The target is the Thoeris protein ThsB TIR-like domain-containing protein from Bacillota.

Target sequence: MAYRNGTYVAFDGQGTTDPTQSNLKYLGLLRSWNNSKNYELTFSDSHLKTYRVLDTSQRRTLENRLMERLRNSKNMLLILSQNTNYDRGMLNFEIEKAVDVYKLPIIVAYTGCDYLLDARKYSNRWPKALEERIDNGSLLAIHISFKEKAIMNAIDQFSIHSSEDNRLTSALCTYVEDAYRSWNYL

Starting binder sequence: MSYQLEHSISFKRKGKSKKLVNGKIEKEKDENGNKYLRVRSEEGDEIELPSNLTPQEIIEEARKRIYGE

In silico complex, binder last:
Amino acid sequence: MAYRNGTYVAFDGQGTTDPTQSNLKYLGLLRSWNNSKNYELTFSDSHLKTYRVLDTSQRRTLENRLMERLRNSKNMLLILSQNTNYDRGMLNFEIEKAVDVYKLPIIVAYTGCDYLLDARKYSNRWPKALEERIDNGSLLAIHISFKEKAIMNAIDQFSIHSSEDNRLTSALCTYVEDAYRSWNYL
Amino acid sequence: MSYQLEHSISFKRKGKSKKLVNGKIEKEKDENGNKYLRVRSEEGDEIELPSNLTPQEIIEEARKRIYGE
């Protein structure tokens, strides 16, 4: 089994169109912020293809490709916006496999805020797979604002390779207020 | 650089009420330096748990020991 070093970037869609069109702004920001860090960001294949209801063979092929990328990952960055539409199921599939099969810690980043001290304020954005795993405790997650210093630090700090001191202990971890103050976001 | 975390739990109670329970997890050490977890609900209930429990085990213990579930 290859060394797992990727950060699997997952994001919500905007309904009936290609999800990557609705999130190109966030992908561009992540790439820009990553120029000085060179983290291995893995983006979903679905933004390169027309999203469609497929026959069983085509769906299985897509699922296998997403699984391969998850298998090579050390954590997941999940981006949740105010315009969430979870009716397609690929995002929930990604979360389910990340947690249940690959045991990835999840970094949940919320757009539209400078800091985040209580993730439950944004529970209306949670995909079903995320909400269920928060409720039953099967998830290790940190919840942060979609801001450069928060994201870049979380990618480095939280992975399957993290030391005990950096280990997440619950599905609802957050950075303390002083972290956001140190970044000038609060 | 490593930044400090706040650790929380949230789960729905079993039964008809299904009320949402919120709490905090604090990593603690005893006089001898042995690590343990303190879980405190918003209602002020407290339990102490082994430091090696998974989040799922922490929720299960909170259900059992605080709420009788």

Every structure here is a model, and every statement about binding is a prediction computed from the modeled interface, not a measurement.

The first mutant makes four swaps in the binder: S2D, H7P, I9Y and N22D. In the starting design, Ser2 hydrogen-bonds to the target's Asn166, His7 to its Thr169 and Asn22 to its Arg120. His7 also rests against target Cys173, while Ile9, on the first strand, only grazes the target. The result is a predicted loss against the parent, the best design so far. The mutant cannot be placed reliably on the target, so there are no new contacts to read. Proline removes the hydrogen-bonding side chain at position 7, but any of the swaps could be responsible.

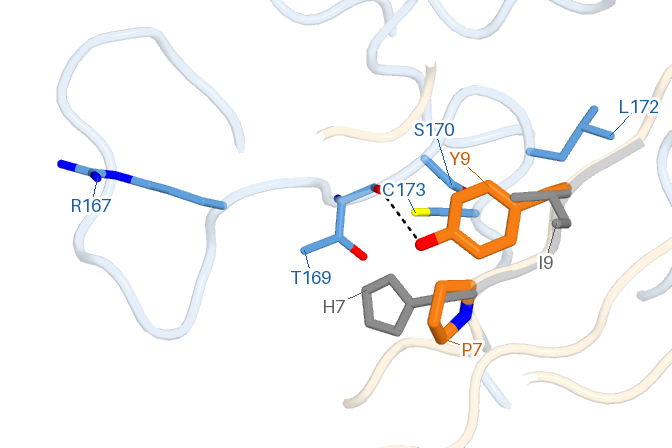
H7P and I9Y near target Arg167, Thr169, Ser170, Leu172 and Cys173, with old side chains in gray, new ones in orange and target residues in blue. The close-ups each come from a single predicted structure, whose polar contacts are dashed; only those that persist from model to model count as bonds in the text.

Next, S2D is paired with L5M. Ser2 has its bond to target Asn166, and Leu5, in the binder's N-terminal loop, lies against target Phe158 and Tyr175. The pair is predicted to destabilize the complex, and the pose is again uncertain. Aspartate may be unwelcome near the target's acidic Glu164 and Asp165, or flexible methionine may fit less snugly than leucine.

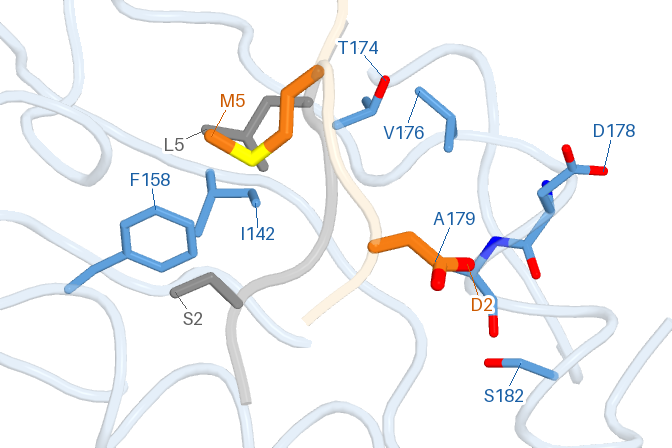
L5M and S2D, with target residues including Ile142, Phe158, Thr174 and Val176.

Y3P is tested alone. The binder's Tyr3 nestles among target Asn153, Tyr175, Ala179 and Trp183, hydrogen-bonding to Trp183 and, through its backbone, to Gln157. A predicted loss follows. No dependable pose emerges, so we can only infer that this parent misses the aromatic ring or its hydroxyl.

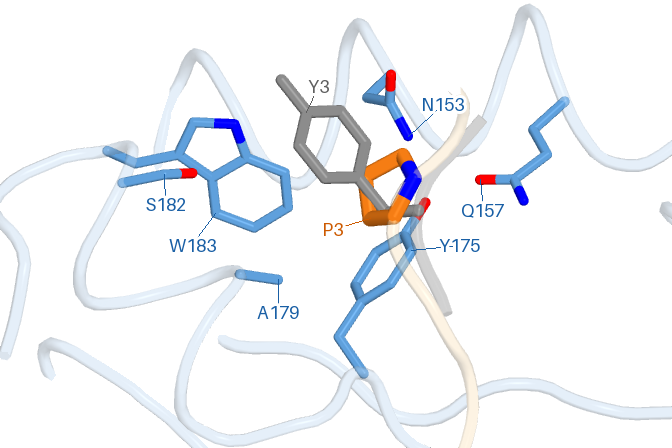
Y3P beside target Asn153, Gln157, Tyr175, Ala179 and Trp183.

N22W changes the second strand, where the binder's Asn22 both touches and hydrogen-bonds to target Arg120. This swap is predicted to destabilize the complex. Tryptophan can stack on arginine, but it may be too bulky here; without a trustworthy pose, that remains a guess.

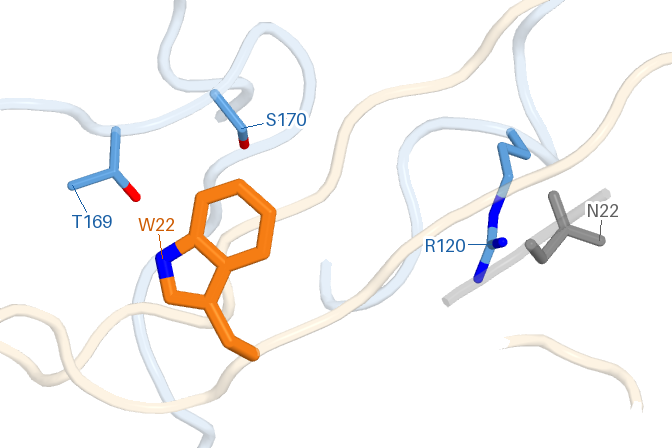
N22W laid onto the parent's pose, with target Arg120, Thr169 and Ser170.

Now take E6Q with S10L. The binder's Glu6 pairs backbone to backbone with target Thr174, and Ser10 brushes target Arg120, Ile134, Asp135 and Leu172. The mutant gives a predicted loss, and the starting design remains the parent. Its placement is doubtful too. Glutamine could in principle keep the backbone bond, which casts some suspicion on the larger residue at position 10, but the swaps are not separated.

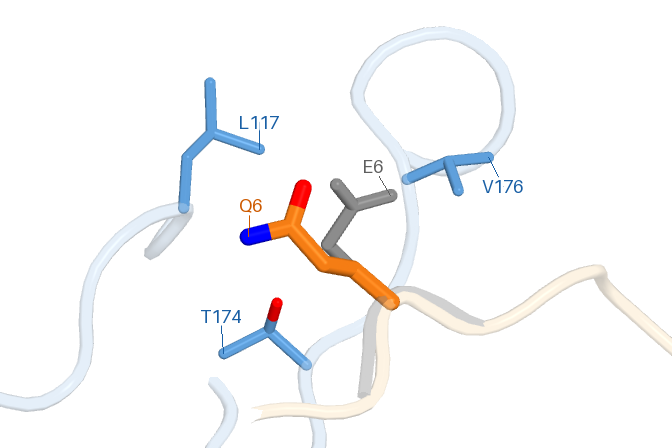
E6Q near target Leu117, Thr174 and Val176.

Y3D comes with I59F. The binder's Tyr3 occupies the patch around target Tyr175 and Trp183, while Ile59, on the helix, skims the target from Ile134 to Gly137. Predicted binding is essentially unchanged, and the parent stays. Asp3 abandons the tyrosine's contacts, whereas Phe59 settles against target Asn136 and Gly137. Elsewhere, the binder's Ile25 reaches target Thr169 and its Lys27 bonds to the backbone of target Glu164. The new contacts may offset the lost ones.

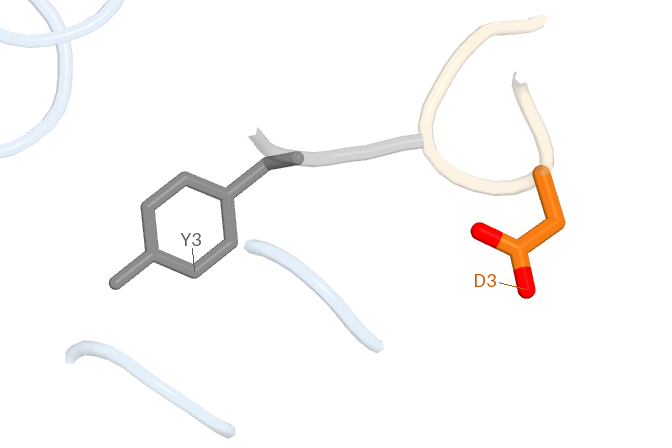
Y3D, with the old binder laid onto the new pose and no target residue near enough to draw.

The following mutant combines Y3P with G23F. Tyr3 still sits against target Tyr175 and Trp183, and Gly23, on the binder's second strand, has no lasting target contact. Together the swaps bring a predicted gain, and this becomes the parent. Pro3 keeps nonpolar contact with target Tyr175, Ala179 and Trp183. The binder's Ser8 gains hydrogen bonds to the backbone of target Leu172, although Ser2 and Asn22 lose their bonds. Since Y3P alone gives a predicted loss, G23F makes the difference in this background. Phe23 has no steady contact with the target, so it may act through the binder's own fold.

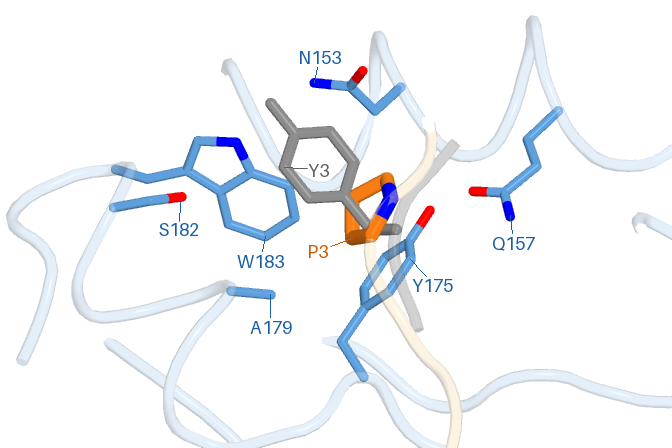
Y3P with target Asn153, Gln157, Tyr175, Ala179 and Trp183.

H7N alters the binder histidine that hydrogen-bonds to target Thr169 and leans on Cys173. It is predicted to stabilize the complex and is carried forward. Asn7 makes only glancing contact with target Thr169, Ser170 and Cys173, so the contacts do not explain the result. A smaller polar side chain may simply be easier to accommodate.

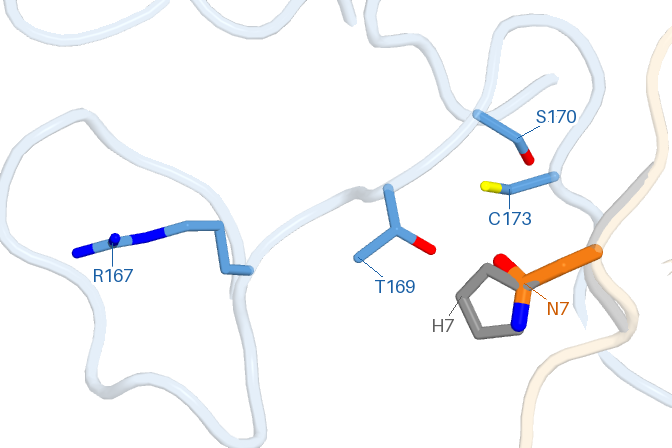
H7N beside target Arg167, Thr169, Ser170 and Cys173.

I59H returns to the binder's helix, where Ile59 lightly touches target residues Ile134 to Gly137. The predicted loss is large. His59 does hydrogen-bond to the backbone of target Asp135 and presses on Asn136 and Gly137. However, the binder's Pro55 and Gln56 lose their packing on Gly137, and the bond from Ser8 to Leu172 that was gained alongside their backbone pairing disappears. The histidine probably shifts the helix, showing that a new hydrogen bond can cost more than it returns.

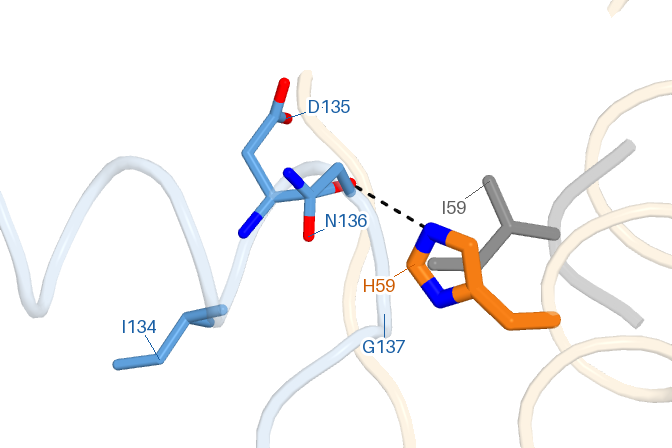
I59H with target Ile134, Asp135, Asn136 and Gly137.

Consider Q4E, E6V, N32K and E60K together. The binder's Gln4 and Glu6 pair with the backbone of target Val176 and Thr174, respectively, and both touch Val176. Asn32 and Glu60 make no persistent target contact. This set yields a predicted gain, and all four swaps enter the parent. The contacts stay the same. Valine favors an extended backbone and is a natural neighbor for Val176, but the altered charges could also matter, and no single swap can take the credit.

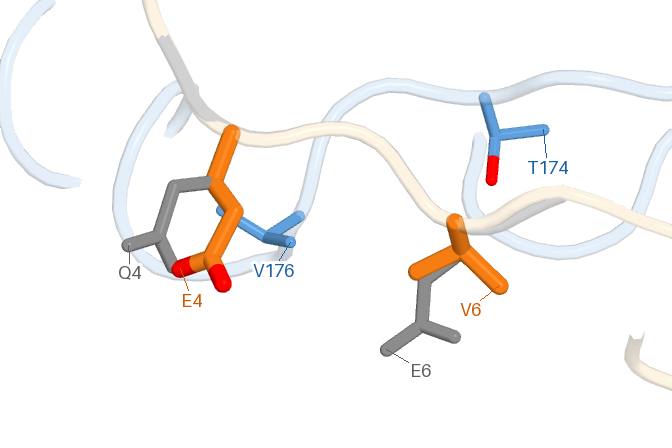
E6V and Q4E alongside target Thr174 and Val176.

L5Y and L20M change the binder's two leucines at positions 5 and 20. Leu5 contacts target Phe158 and Tyr175, and Leu20 contacts target Arg120 and Trp126. The mutant is predicted to stabilize the complex and replaces the parent. Tyr5 keeps the leucine's partners, extends to target Ile142, Leu168 and Cys173, and hydrogen-bonds to the backbone of Asp165. Met20 lies across target Trp126, Ile134 and Asp135, while its backbone bonds to Arg120. Both residues seem to fill their sites more fully, so either may contribute.

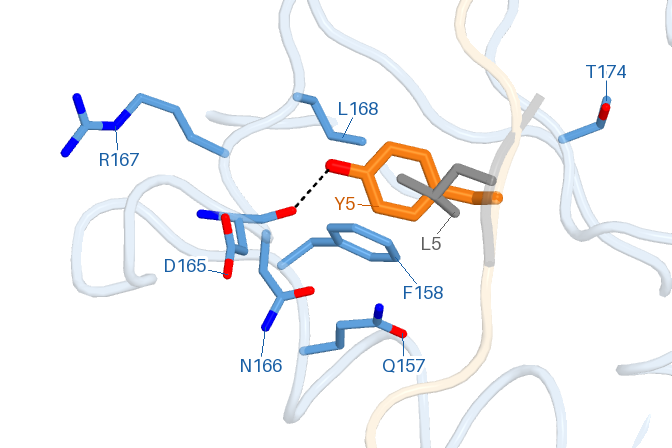
L5Y among target Gln157, Phe158, Asp165, Asn166 and Leu168.

K27N is joined by E42Y. The binder's Lys27 has no regular partner on the target, while Glu42 forms a salt bridge with target Arg120 and sits near the like-charged Asp118. Here the outcome is a large predicted loss. Asn27 stays out of contact, and Tyr42 hardly reaches Arg120. The broken salt bridge is the likeliest cause, apparently outweighing any relief from repulsion, though K27N may share the blame.

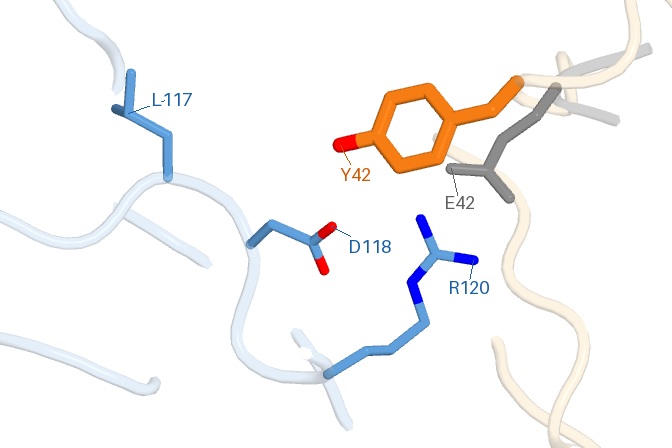
E42Y near target Leu117, Asp118 and Arg120.

P3Y and S10Q come next. The binder's Pro3 rests on target Asn153, Tyr175 and Trp183, with a backbone bond to Gln157, and Ser10 still only brushes the target. These swaps are predicted to destabilize the complex greatly. Tyr3 recovers its original contacts, and Gln10 reaches target Trp126, Ile134 and Leu172. Yet the binder's Ser8 loses a bond to the Leu172 backbone, and its Lys12 loses a salt bridge with target Glu131. Both flank position 10, which suggests crowding by glutamine, although the return to tyrosine cannot be excluded.

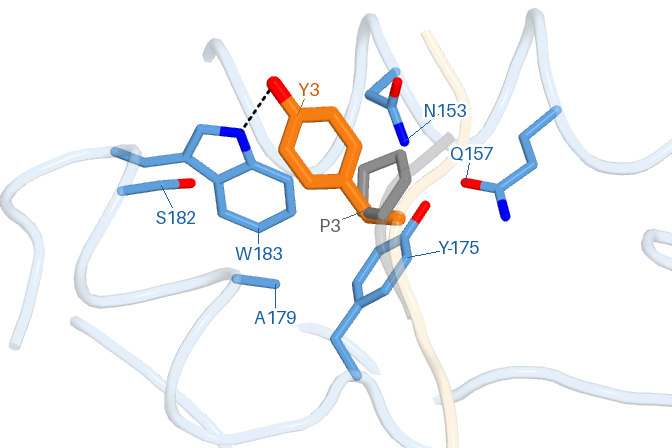
P3Y with target Asn153, Gln157, Tyr175, Ala179 and Trp183.

Another mutant carries V6I and K12Y. The binder's Val6 pairs with the backbone of target Thr174 but by now has lost touch with Val176. Lys12 has its salt bridge to target Glu131 and a backbone bond to Asp135. A predicted gain makes this the new parent. The longer Ile6 regains Val176. Tyr12 trades the salt bridge for a hydrogen bond to Glu131, keeps the backbone bond, and lays its ring against Glu131 and Asp135. Added packing at either site could account for the result.

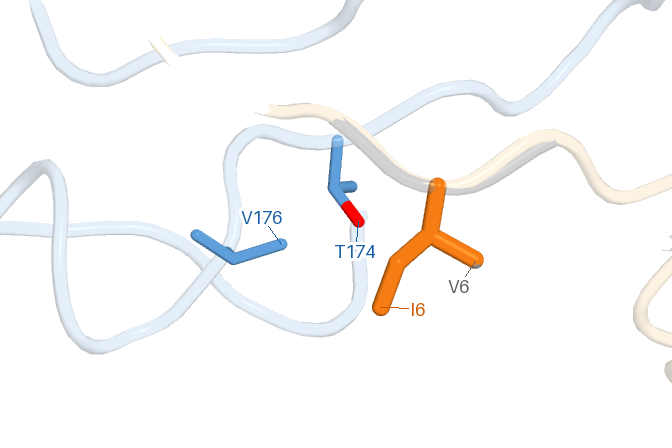
V6I beside target Thr174 and Val176.

I6V is combined with M20Y. The binder's Ile6 touches target Val176, and Met20 spans target Trp126, Ile134 and Asp135. The complex suffers a large predicted loss. Val6 lets go of Val176. Tyr20 lies on target Arg120 and Trp126 but misses Ile134 and Asp135, and the binder's Tyr12 also stops packing on Asp135. Valine at position 6 served in earlier parents, so the likelier problem is a rigid ring that cannot follow the surface as methionine does.

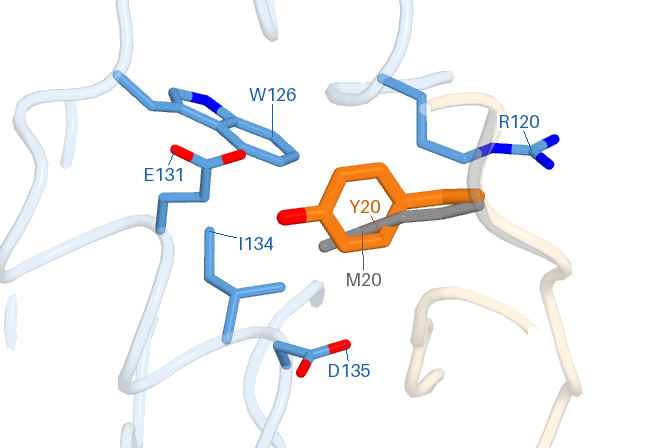
M20Y with target Arg120, Trp126, Glu131, Ile134 and Asp135.

The best design is therefore the mutant that introduced V6I and K12Y. Relative to the start it carries Y3P, Q4E, L5Y, E6I, H7N, K12Y, L20M, G23F, N32K and E60K, for a large predicted gain and a confidently modeled interface.

Best binder sequence: MSPEYINSISFYRKGKSKKMVNFKIEKEKDEKGNKYLRVRSEEGDEIELPSNLTPQEIIKEARKRIYGE

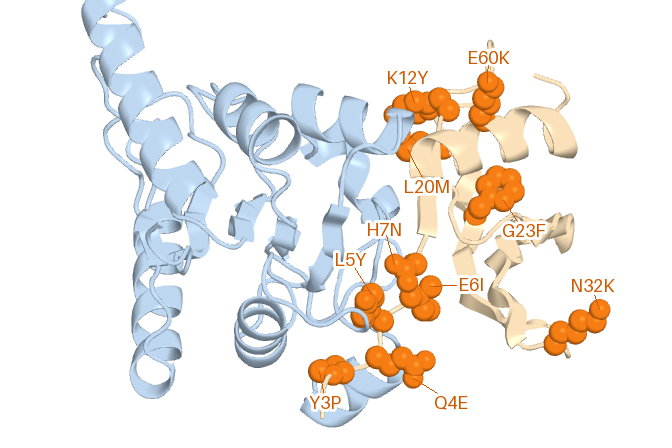
The final complex, with the target in pale blue, the binder in pale orange and side chains that differ from the start as orange spheres.

The predictions favor a binder whose N-terminal segment runs along the target, with positions 4, 6 and 8 pairing with the backbone of target Val176, Thr174 and Leu172. Along this segment they favor tyrosine at 5 for the site around target Phe158 and Tyr175, a branched nonpolar residue at 6, and a small polar one at 7, where asparagine bonds to target Thr169 and Ser170 in the best design. Proline at 3 suits the patch by target Trp183, but is favored only alongside the binder's Phe23.

Beyond that segment, the models prefer tyrosine at binder position 12 against target Glu131 and Asp135, a flexible nonpolar chain at 20 against Trp126 and Ile134, and an acid at 42 facing Arg120. They argue against histidine at 59 and tryptophan at 22. Less certainly, because these swaps came with others, they disfavor aspartate at 2, larger residues at 10 and an aromatic ring at 20.